The target is an EthD family reductase from Burkholderiaceae, possibly a single domain of the protein.

Target sequence: MHRLIVLHPLPDDPSAFRRYYQEVHMPIAALTPGMLACRYQFDVKGFGSGPSNLVCVYEADFPDEDAMKKAFTTREGLAVLQDVANLPTRLHPQVFHFKVENYRPDGSLAIGCESRKGGA

Starting nanobody (VHH), numbered sequentially along the chain: QVQLVESGGGLVQAGGSLRLSCAASRRDKSILNMAWFRQAPGKEREFVAKINLVIGLTTYGDSVKGRFTISRDNAEYLVYLQMDSLKPEDTAVYYCAAAKKVTGELKAEQVDYWGQGTQVTVSS

Computed backbone of the complex, before any changes:
Amino acid sequence: MHRLIVLHPLPDDPSAFRRYYQEVHMPIAALTPGMLACRYQFDVKGFGSGPSNLVCVYEADFPDEDAMKKAFTTREGLAVLQDVANLPTRLHPQVFHFKVENYRPDGSLAIGCESRKGGA
Amino acid sequence: QVQLVESGGGLVQAGGSLRLSCAASRRDKSILNMAWFRQAPGKEREFVAKINLVIGLTTYGDSVKGRFTISRDNAEYLVYLQMDSLKPEDTAVYYCAAAKKVTGELKAEQVDYWGQGTQVTVSS
Repeated sequence: MHRLIVLHPLPDDPSAFRRYYQEVHMPIAALTPGMLACRYQFDVKGFGSGPSNLVCVYEADFPDEDAMKKAFTTREGLAVLQDVANLPTRLHPQVFHFKVENYRPDGSLAIGCESRKGGA
Repeated sequence: QVQLVESGGGLVQAGGSLRLSCAASRRDKSILNMAWFRQAPGKEREFVAKINLVIGLTTYGDSVKGRFTISRDNAEYLVYLQMDSLKPEDTAVYYCAAAKKVTGELKAEQVDYWGQGTQVTVSS
């Protein structure tokens, strides 16, 4: 599994950003082909201290890196990138992507762990 | 107005390397792609490489794929073109380009701002 993460810095008007993001940007982003899942989080908090410098975090999961890259060559994926210019903020988001490694609390690596028929 | 300034052009022998740089004079949030084009004498401007400024996705022209690498400074509207394994046919004026429209293929008519160009000459 490959994950794309988008960190949106705190804008001048967080309420206007949230409203646009939920009403306009997310409907566009949800059409990105090939995603296994997507999610977004507002009210981002710093651990043990005051508010964070982020207004929103967005995540999208893909089967692999090639699926992610292919998604952003499509009309739907390009529309997401285009809409970033319309976000009510003066700041660009920071974007990262990586292969997801799952690690079990018992210290083992969990790769490809899914429901198994006949073994459950 | 955004001005694009190229640097790093020059003379190099075949098989050599050069690194071009392009800087925007100011930040413009509406610019979502930066790219390199090149133009040899008597030919049309040719797409070389593009980088999307939102997610960093890169695209290359077929004639340079595997030899050229476009990259950016994460904090600035500053892009680089690393040119390796240079050939005499890479001789051209290289232009930095910036575009507000996000497309799969960036055509010259979709470019909003052009740099003045920097000469790259590859001798045999």

All structures and binding changes reported here are computational predictions, not experimental observations.

The mutant combining valine 54 to tyrosine with lysine 101 to arginine is predicted to be a weaker binder than the baseline, which is the starting nanobody. In CDR2, Val54 rests against target Leu81 and Val84. Tyrosine keeps Val84, reaches Pro93 and hydrogen bonds to His92, but gives up Leu81. In CDR3, residue 101 only grazes target Gln82 as either lysine or arginine. The lost hydrophobic contact is a plausible cause, though the two mutations are not separated.

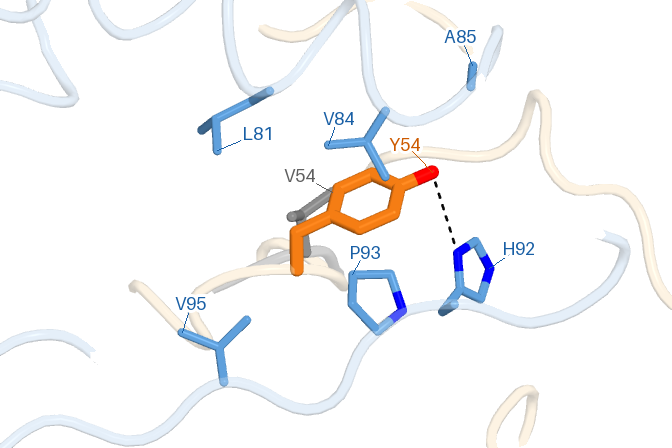
Valine 54 to tyrosine near target Leu81, Val84, His92 and Pro93, with the old side chain gray, the new one orange and target residues blue. Dashes in these pictures mark polar contacts in a single prediction; the text counts only contacts that most of the models share.

Modelling places isoleucine 55 to tryptophan far below the baseline. Ile55, in CDR2, sits in a hydrophobic patch formed by target Phe72, Leu81 and Val95. The mutant has no reliable bound structure, so its contacts are unknown. Tryptophan is also hydrophobic, which suggests that the trouble lies in the size and shape of its rigid rings.

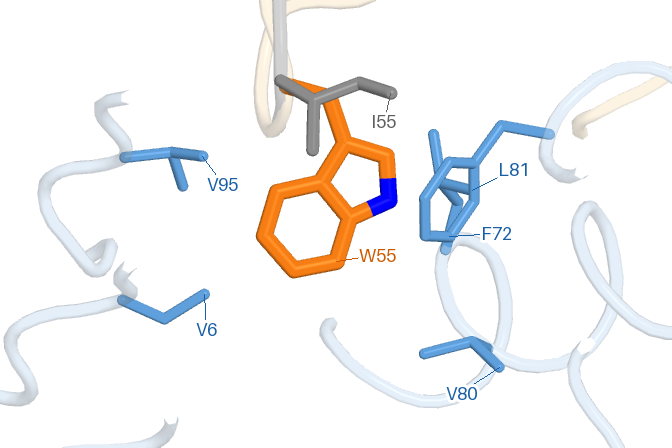
Isoleucine 55 to tryptophan, with target Phe72, Leu81 and Val95.

The nanobody with leucine 32 to lysine is a much weaker predicted hit than the baseline. Leu32, in CDR1, lies against Gln82 and Ala85 on a target helix. With lysine, no convincing complex emerges. A charged amine is costly to remove from water and probably suits this surface poorly.

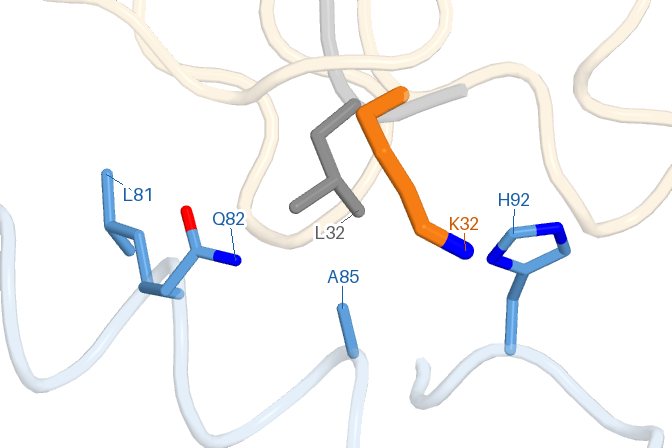
Leucine 32 to lysine, with target Leu81, Gln82 and Ala85.

Following lysine 100 to serine, predicted binding is reduced. This CDR3 residue hydrogen bonds to target Gln82 through its backbone, and serine does the same. The losses appear elsewhere: binder Lys29 no longer packs against target Arg90, nor binder Leu57 against target Phe72. The lysine side chain may help position the loops indirectly, but the local contacts do not explain the result.

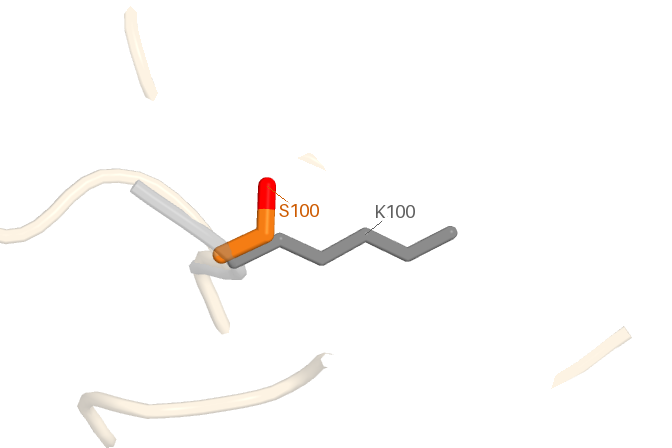
Lysine 100 to serine, with no target residue near enough to be drawn.

As a variant of the baseline, glycine 104 to phenylalanine is a stronger predicted binder. Gly104, in CDR3, has no side chain and only brushes target Leu78. Phenylalanine settles against target Thr73, and the backbone of binder Lys29 gains a hydrogen bond to target His92. The ring probably helps by covering surface that glycine leaves unused. This mutant becomes the baseline.

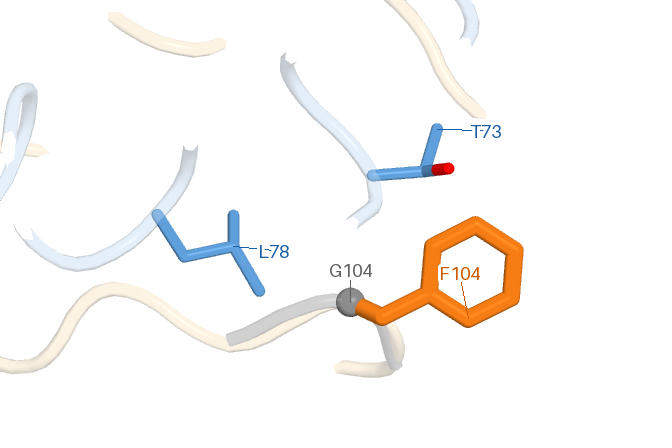
Glycine 104 to phenylalanine, with target Thr73 and Leu78.

Isoleucine 55 to threonine together with valine 102 to serine ranks far below the baseline in the predictions. Ile55 occupies its hydrophobic patch, while Val102, in CDR3, packs against target Leu78, Leu81 and Gln82 and makes a backbone hydrogen bond to Gln82. The mutant cannot be placed on the target with confidence. Both replacements are smaller and more polar, so they likely strip hydrophobic cover from around target Leu81, although either could dominate.

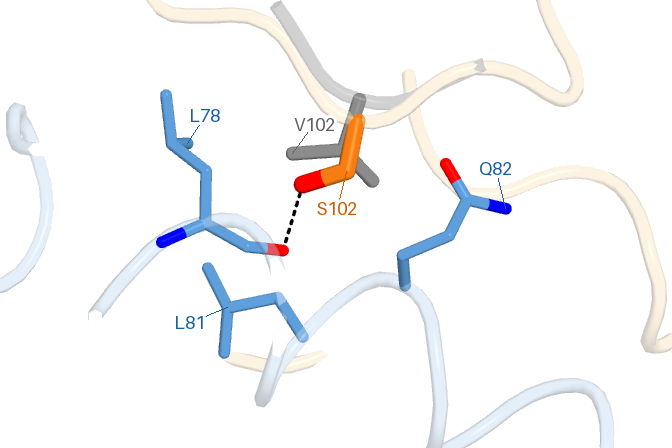
Valine 102 to serine, with target Leu78, Leu81 and Gln82.

The mutant carrying isoleucine 55 to arginine is a far weaker computed hit than the baseline. The isoleucine's packing against target Phe72, Leu81 and Val95 gives way to an uncertain binding arrangement. Arginine is long and charged, and these nonpolar side chains offer its guanidinium group no salt bridge. Both size and charge probably count against it.

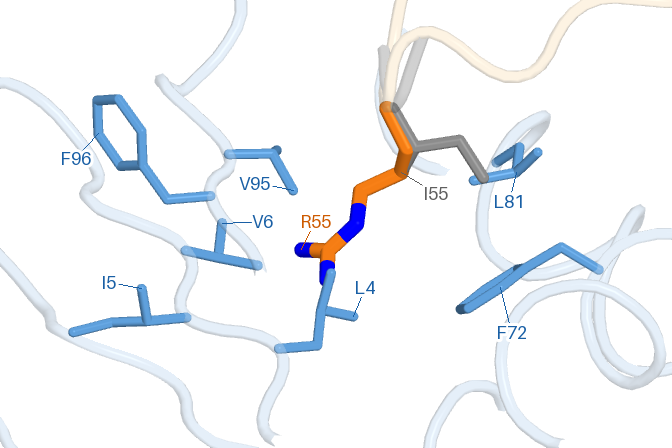
Isoleucine 55 to arginine, laid onto the baseline's pose, with target Val6, Phe72, Leu81 and Val95.

After isoleucine 55 to tyrosine and valine 102 to threonine, modelled binding is sharply reduced. Tyr55 retains target Phe72, Leu81 and Val95 and extends to Val6. Thr102 keeps the Leu81 contact and its backbone bond to Gln82, but trades packing on target Leu78 and Gln82 for hydrogen bonds. Binder Lys29 loses its backbone bond to target His92. New contacts need not be favorable ones: a crowded ring or hydroxyl groups in a hydrophobic setting could each be responsible.

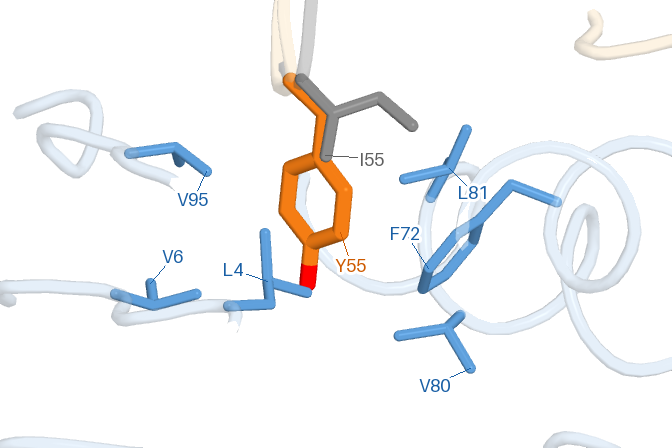
Isoleucine 55 to tyrosine, with target Val6, Phe72, Leu81 and Val95.

Lysine 29 to tyrosine is expected to bind the target more weakly than the baseline. Lys29, in CDR1, hydrogen bonds to the backbone of target Ala85, Leu87 and Thr89, where a helix runs into a loop, and packs against Ala85, Arg90 and His92. Tyrosine loses those bonds and the Ala85 contact, bonding to the Arg90 backbone instead. It keeps the Arg90 and His92 packing and its own backbone bond to His92. A broad ring may fit this turn less comfortably than a flexible chain.

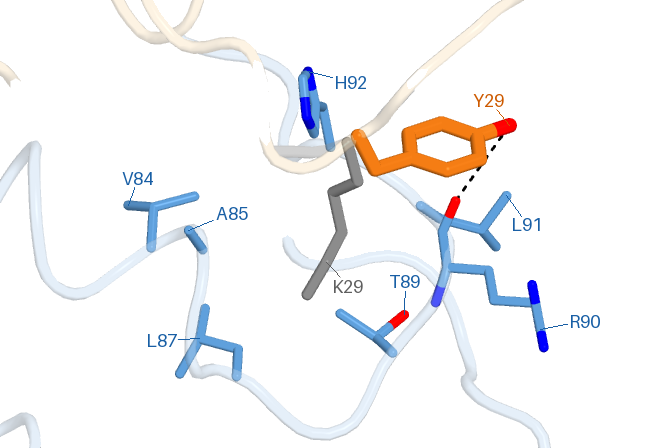
Lysine 29 to tyrosine, with target Ala85, Leu87, Thr89, Arg90 and His92.

The calculation puts lysine 29 to histidine with asparagine 52 to aspartate below the baseline. His29 packs against target Arg90 and His92 and hydrogen bonds to His92, but lacks lysine's bonds to the target backbone. Residue 52, in CDR2, stays at the fringe of target Leu81. The result resembles that of the other aromatic residue at 29, though a new negative charge near a leucine may also contribute.

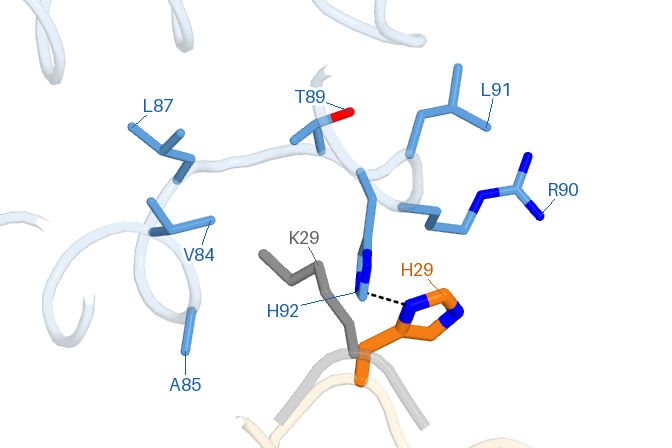
Lysine 29 to histidine, with target Ala85, Leu87, Thr89, Arg90 and His92.

The nanobody with valine 54 to isoleucine is a stronger predicted hit than the baseline. Isoleucine keeps valine's contacts with target Leu81 and Val84 and adds His92. Binder framework residue Tyr77 gains a hydrogen bond to that histidine, while binder Lys29 stops packing against it. One extra carbon seems to extend the hydrophobic fit without sacrificing Leu81, as tyrosine does. The baseline now carries Ile54 and Phe104.

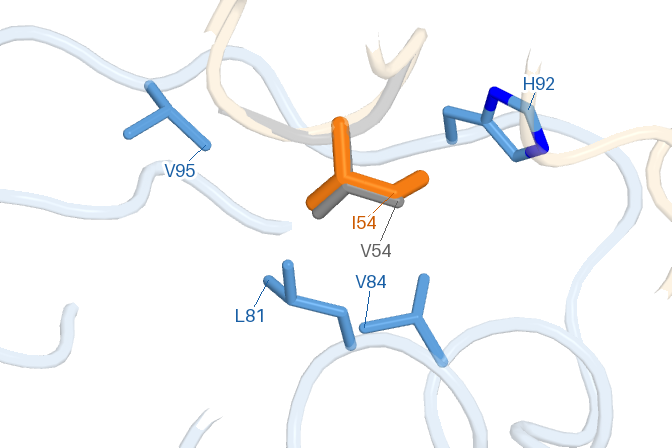
Valine 54 to isoleucine, with target Leu81, Val84 and His92.

With leucine 32 to valine and leucine 53 to lysine, predicted binding falls steeply. In the baseline, Leu32 covers target Gln82 and Ala85, and Leu53, in CDR2, lightly touches target His92. The mutant yields no trustworthy complex. Valine may be too short to reach the helix, or the new charge may disturb the neighborhood of His92; the pairing leaves this open.

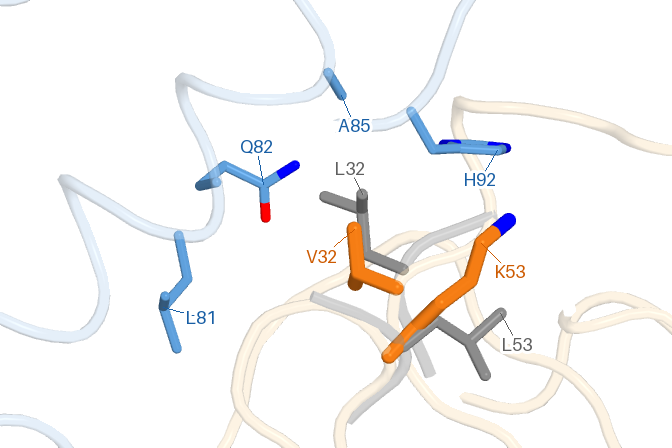
Leucine 32 to valine and leucine 53 to lysine, with target Gln82, Ala85 and His92.

The mutant with asparagine 52 to tryptophan and glutamate 109 to glycine is a weaker modelled binder than the baseline. Trp52 packs against target Leu81, which asparagine hardly reaches. However, binder Ile54 loses Leu81 and picks up target Pro93, and binder Val102 loses target Leu78. The large ring appears to win its contact at its neighbors' expense. Residue 109, in CDR3, has no persistent target contact in either form, but glycine could loosen the loop.

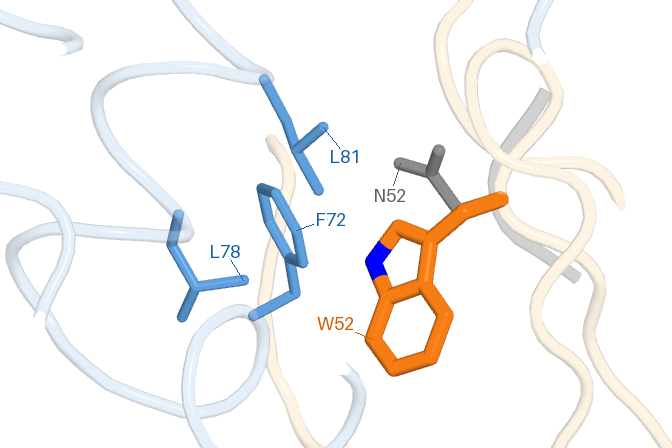
Asparagine 52 to tryptophan, with target Phe72, Leu78 and Leu81.

Prediction places serine 30 to proline well below the baseline, a large drop. In CDR1, Ser30 skims target Ala85, and proline packs against it. Next door, binder Lys29 loses its bonds to the backbone of target Ala85 and Leu87 and its packing on Thr89. Proline restricts the backbone and removes an amide hydrogen, so these losses may be symptoms of a wider distortion of the loop.

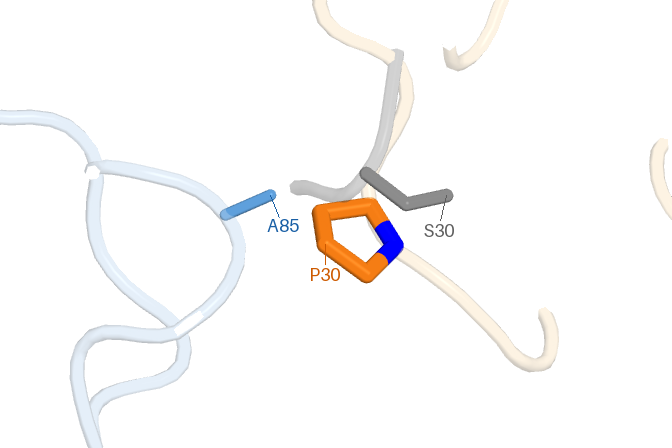
Serine 30 to proline, with target Ala85.

The nanobody with leucine 57 to methionine and phenylalanine 104 to leucine is a stronger computed hit than the baseline. Leu57, in CDR2, touches target Phe72 in the baseline. The longer, more flexible methionine also reaches target Lys69, restoring a contact present in the starting design. Leu104 packs against target Thr73 as phenylalanine does, so that contact needs no aromatic ring. Neither mutation can be credited alone, and both join Ile54 in the baseline.

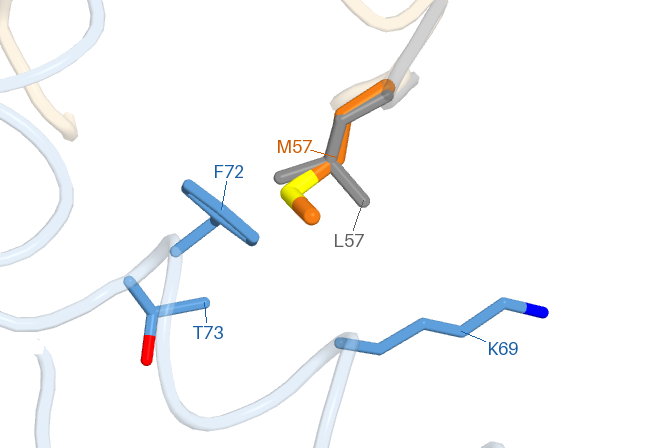
Leucine 57 to methionine, with target Lys69, Phe72 and Thr73.

Following leucine 32 to asparagine and leucine 104 to tyrosine, predicted binding is greatly reduced. Leu32's packing on target Gln82 and Ala85 dwindles to glancing contact, while Tyr104 stays on target Thr73. Binder Ile54 loses target His92, and binder Lys29 exchanges its backbone bond to His92 for packing. Since position 104 accepts the similar phenylalanine, the short, polar Asn32 is the likelier cause, though it is not tested alone.

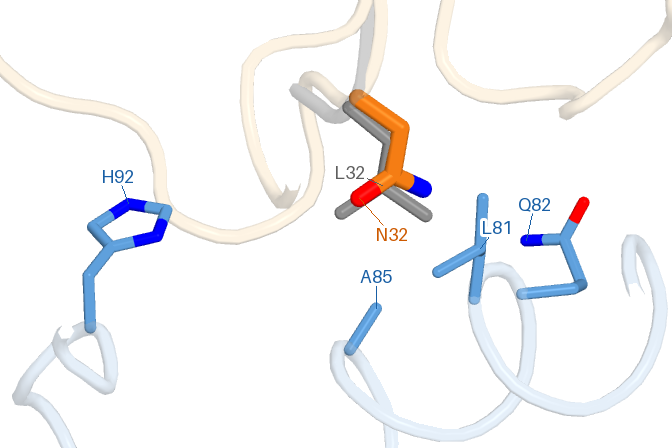
Leucine 32 to asparagine, with target Leu81, Gln82 and Ala85.

As a variant of the baseline, lysine 29 to proline is predicted to be about as effective a binder. Proline keeps the packing on target Arg90 and its backbone bond to His92. It loses Thr89 and the bonds to the backbone of target Ala85 and Leu87, and binder Met57 slips off target Lys69. The contacts do not explain why this costs so little. Lysine's hydrogen bonds appear dispensable, perhaps because proline compensates by stiffening the loop, so their loss alone is unlikely to explain the earlier drops at positions 29 and 30. The baseline keeps Lys29.

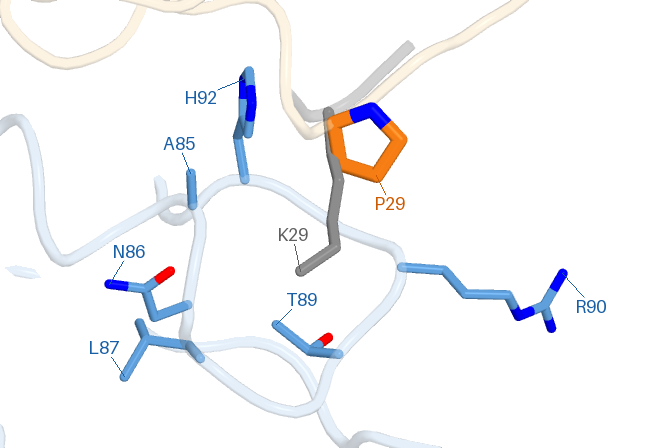
Lysine 29 to proline, with target Ala85, Leu87, Thr89, Arg90 and His92.

The best design overall carries valine 54 to isoleucine, leucine 57 to methionine and glycine 104 to leucine. It is predicted to bind far better than the starting nanobody, with a confidently modelled interface.

Final sequence: QVQLVESGGGLVQAGGSLRLSCAASRRDKSILNMAWFRQAPGKEREFVAKINLIIGMTTYGDSVKGRFTISRDNAEYLVYLQMDSLKPEDTAVYYCAAAKKVTLELKAEQVDYWGQGTQVTVSS

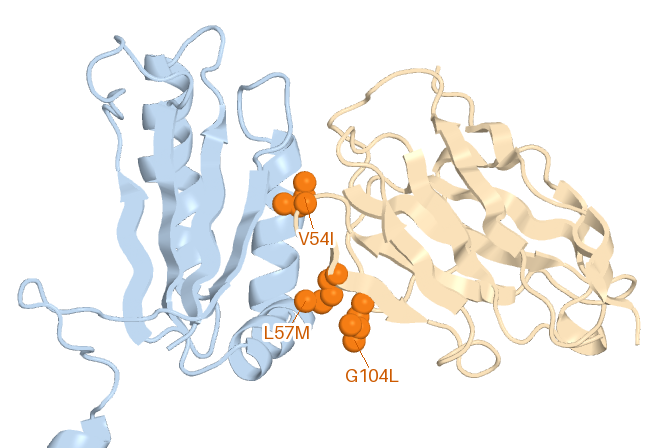
The whole final complex, with the target pale blue, the binder pale orange and side chains that differ from the start as orange spheres.

Against this target, the predictions favor medium-sized hydrophobic side chains gathered around its Leu81. Binder Ile55 fits against target Phe72, Leu81 and Val95, Ile54 spans target Leu81, Val84 and His92, and Leu32 covers target Gln82 and Ala85. Binder Val102 lies on target Leu78, Leu81 and Gln82, and the backbones of binder residues 100 and 102 hydrogen bond to Gln82. At the edges, the predictions favor leucine or phenylalanine at binder position 104 against target Thr73 and, alongside Leu104, methionine at 57 against target Lys69 and Phe72. Binder position 29 takes lysine or proline beside target Arg90 and His92, and lysine is preferred to serine at 100.

The predictions disfavor charge at binder positions 32 and 55, tryptophan at 55, tyrosine at 29 and proline at 30. With less certainty, because the mutations come in pairs, they also disfavor shorter residues at 32, polar residues at 55 and 102, and large rings at 52 and 54. Modest additions that preserve the existing hydrophobic packing fare better than new contacts that displace it.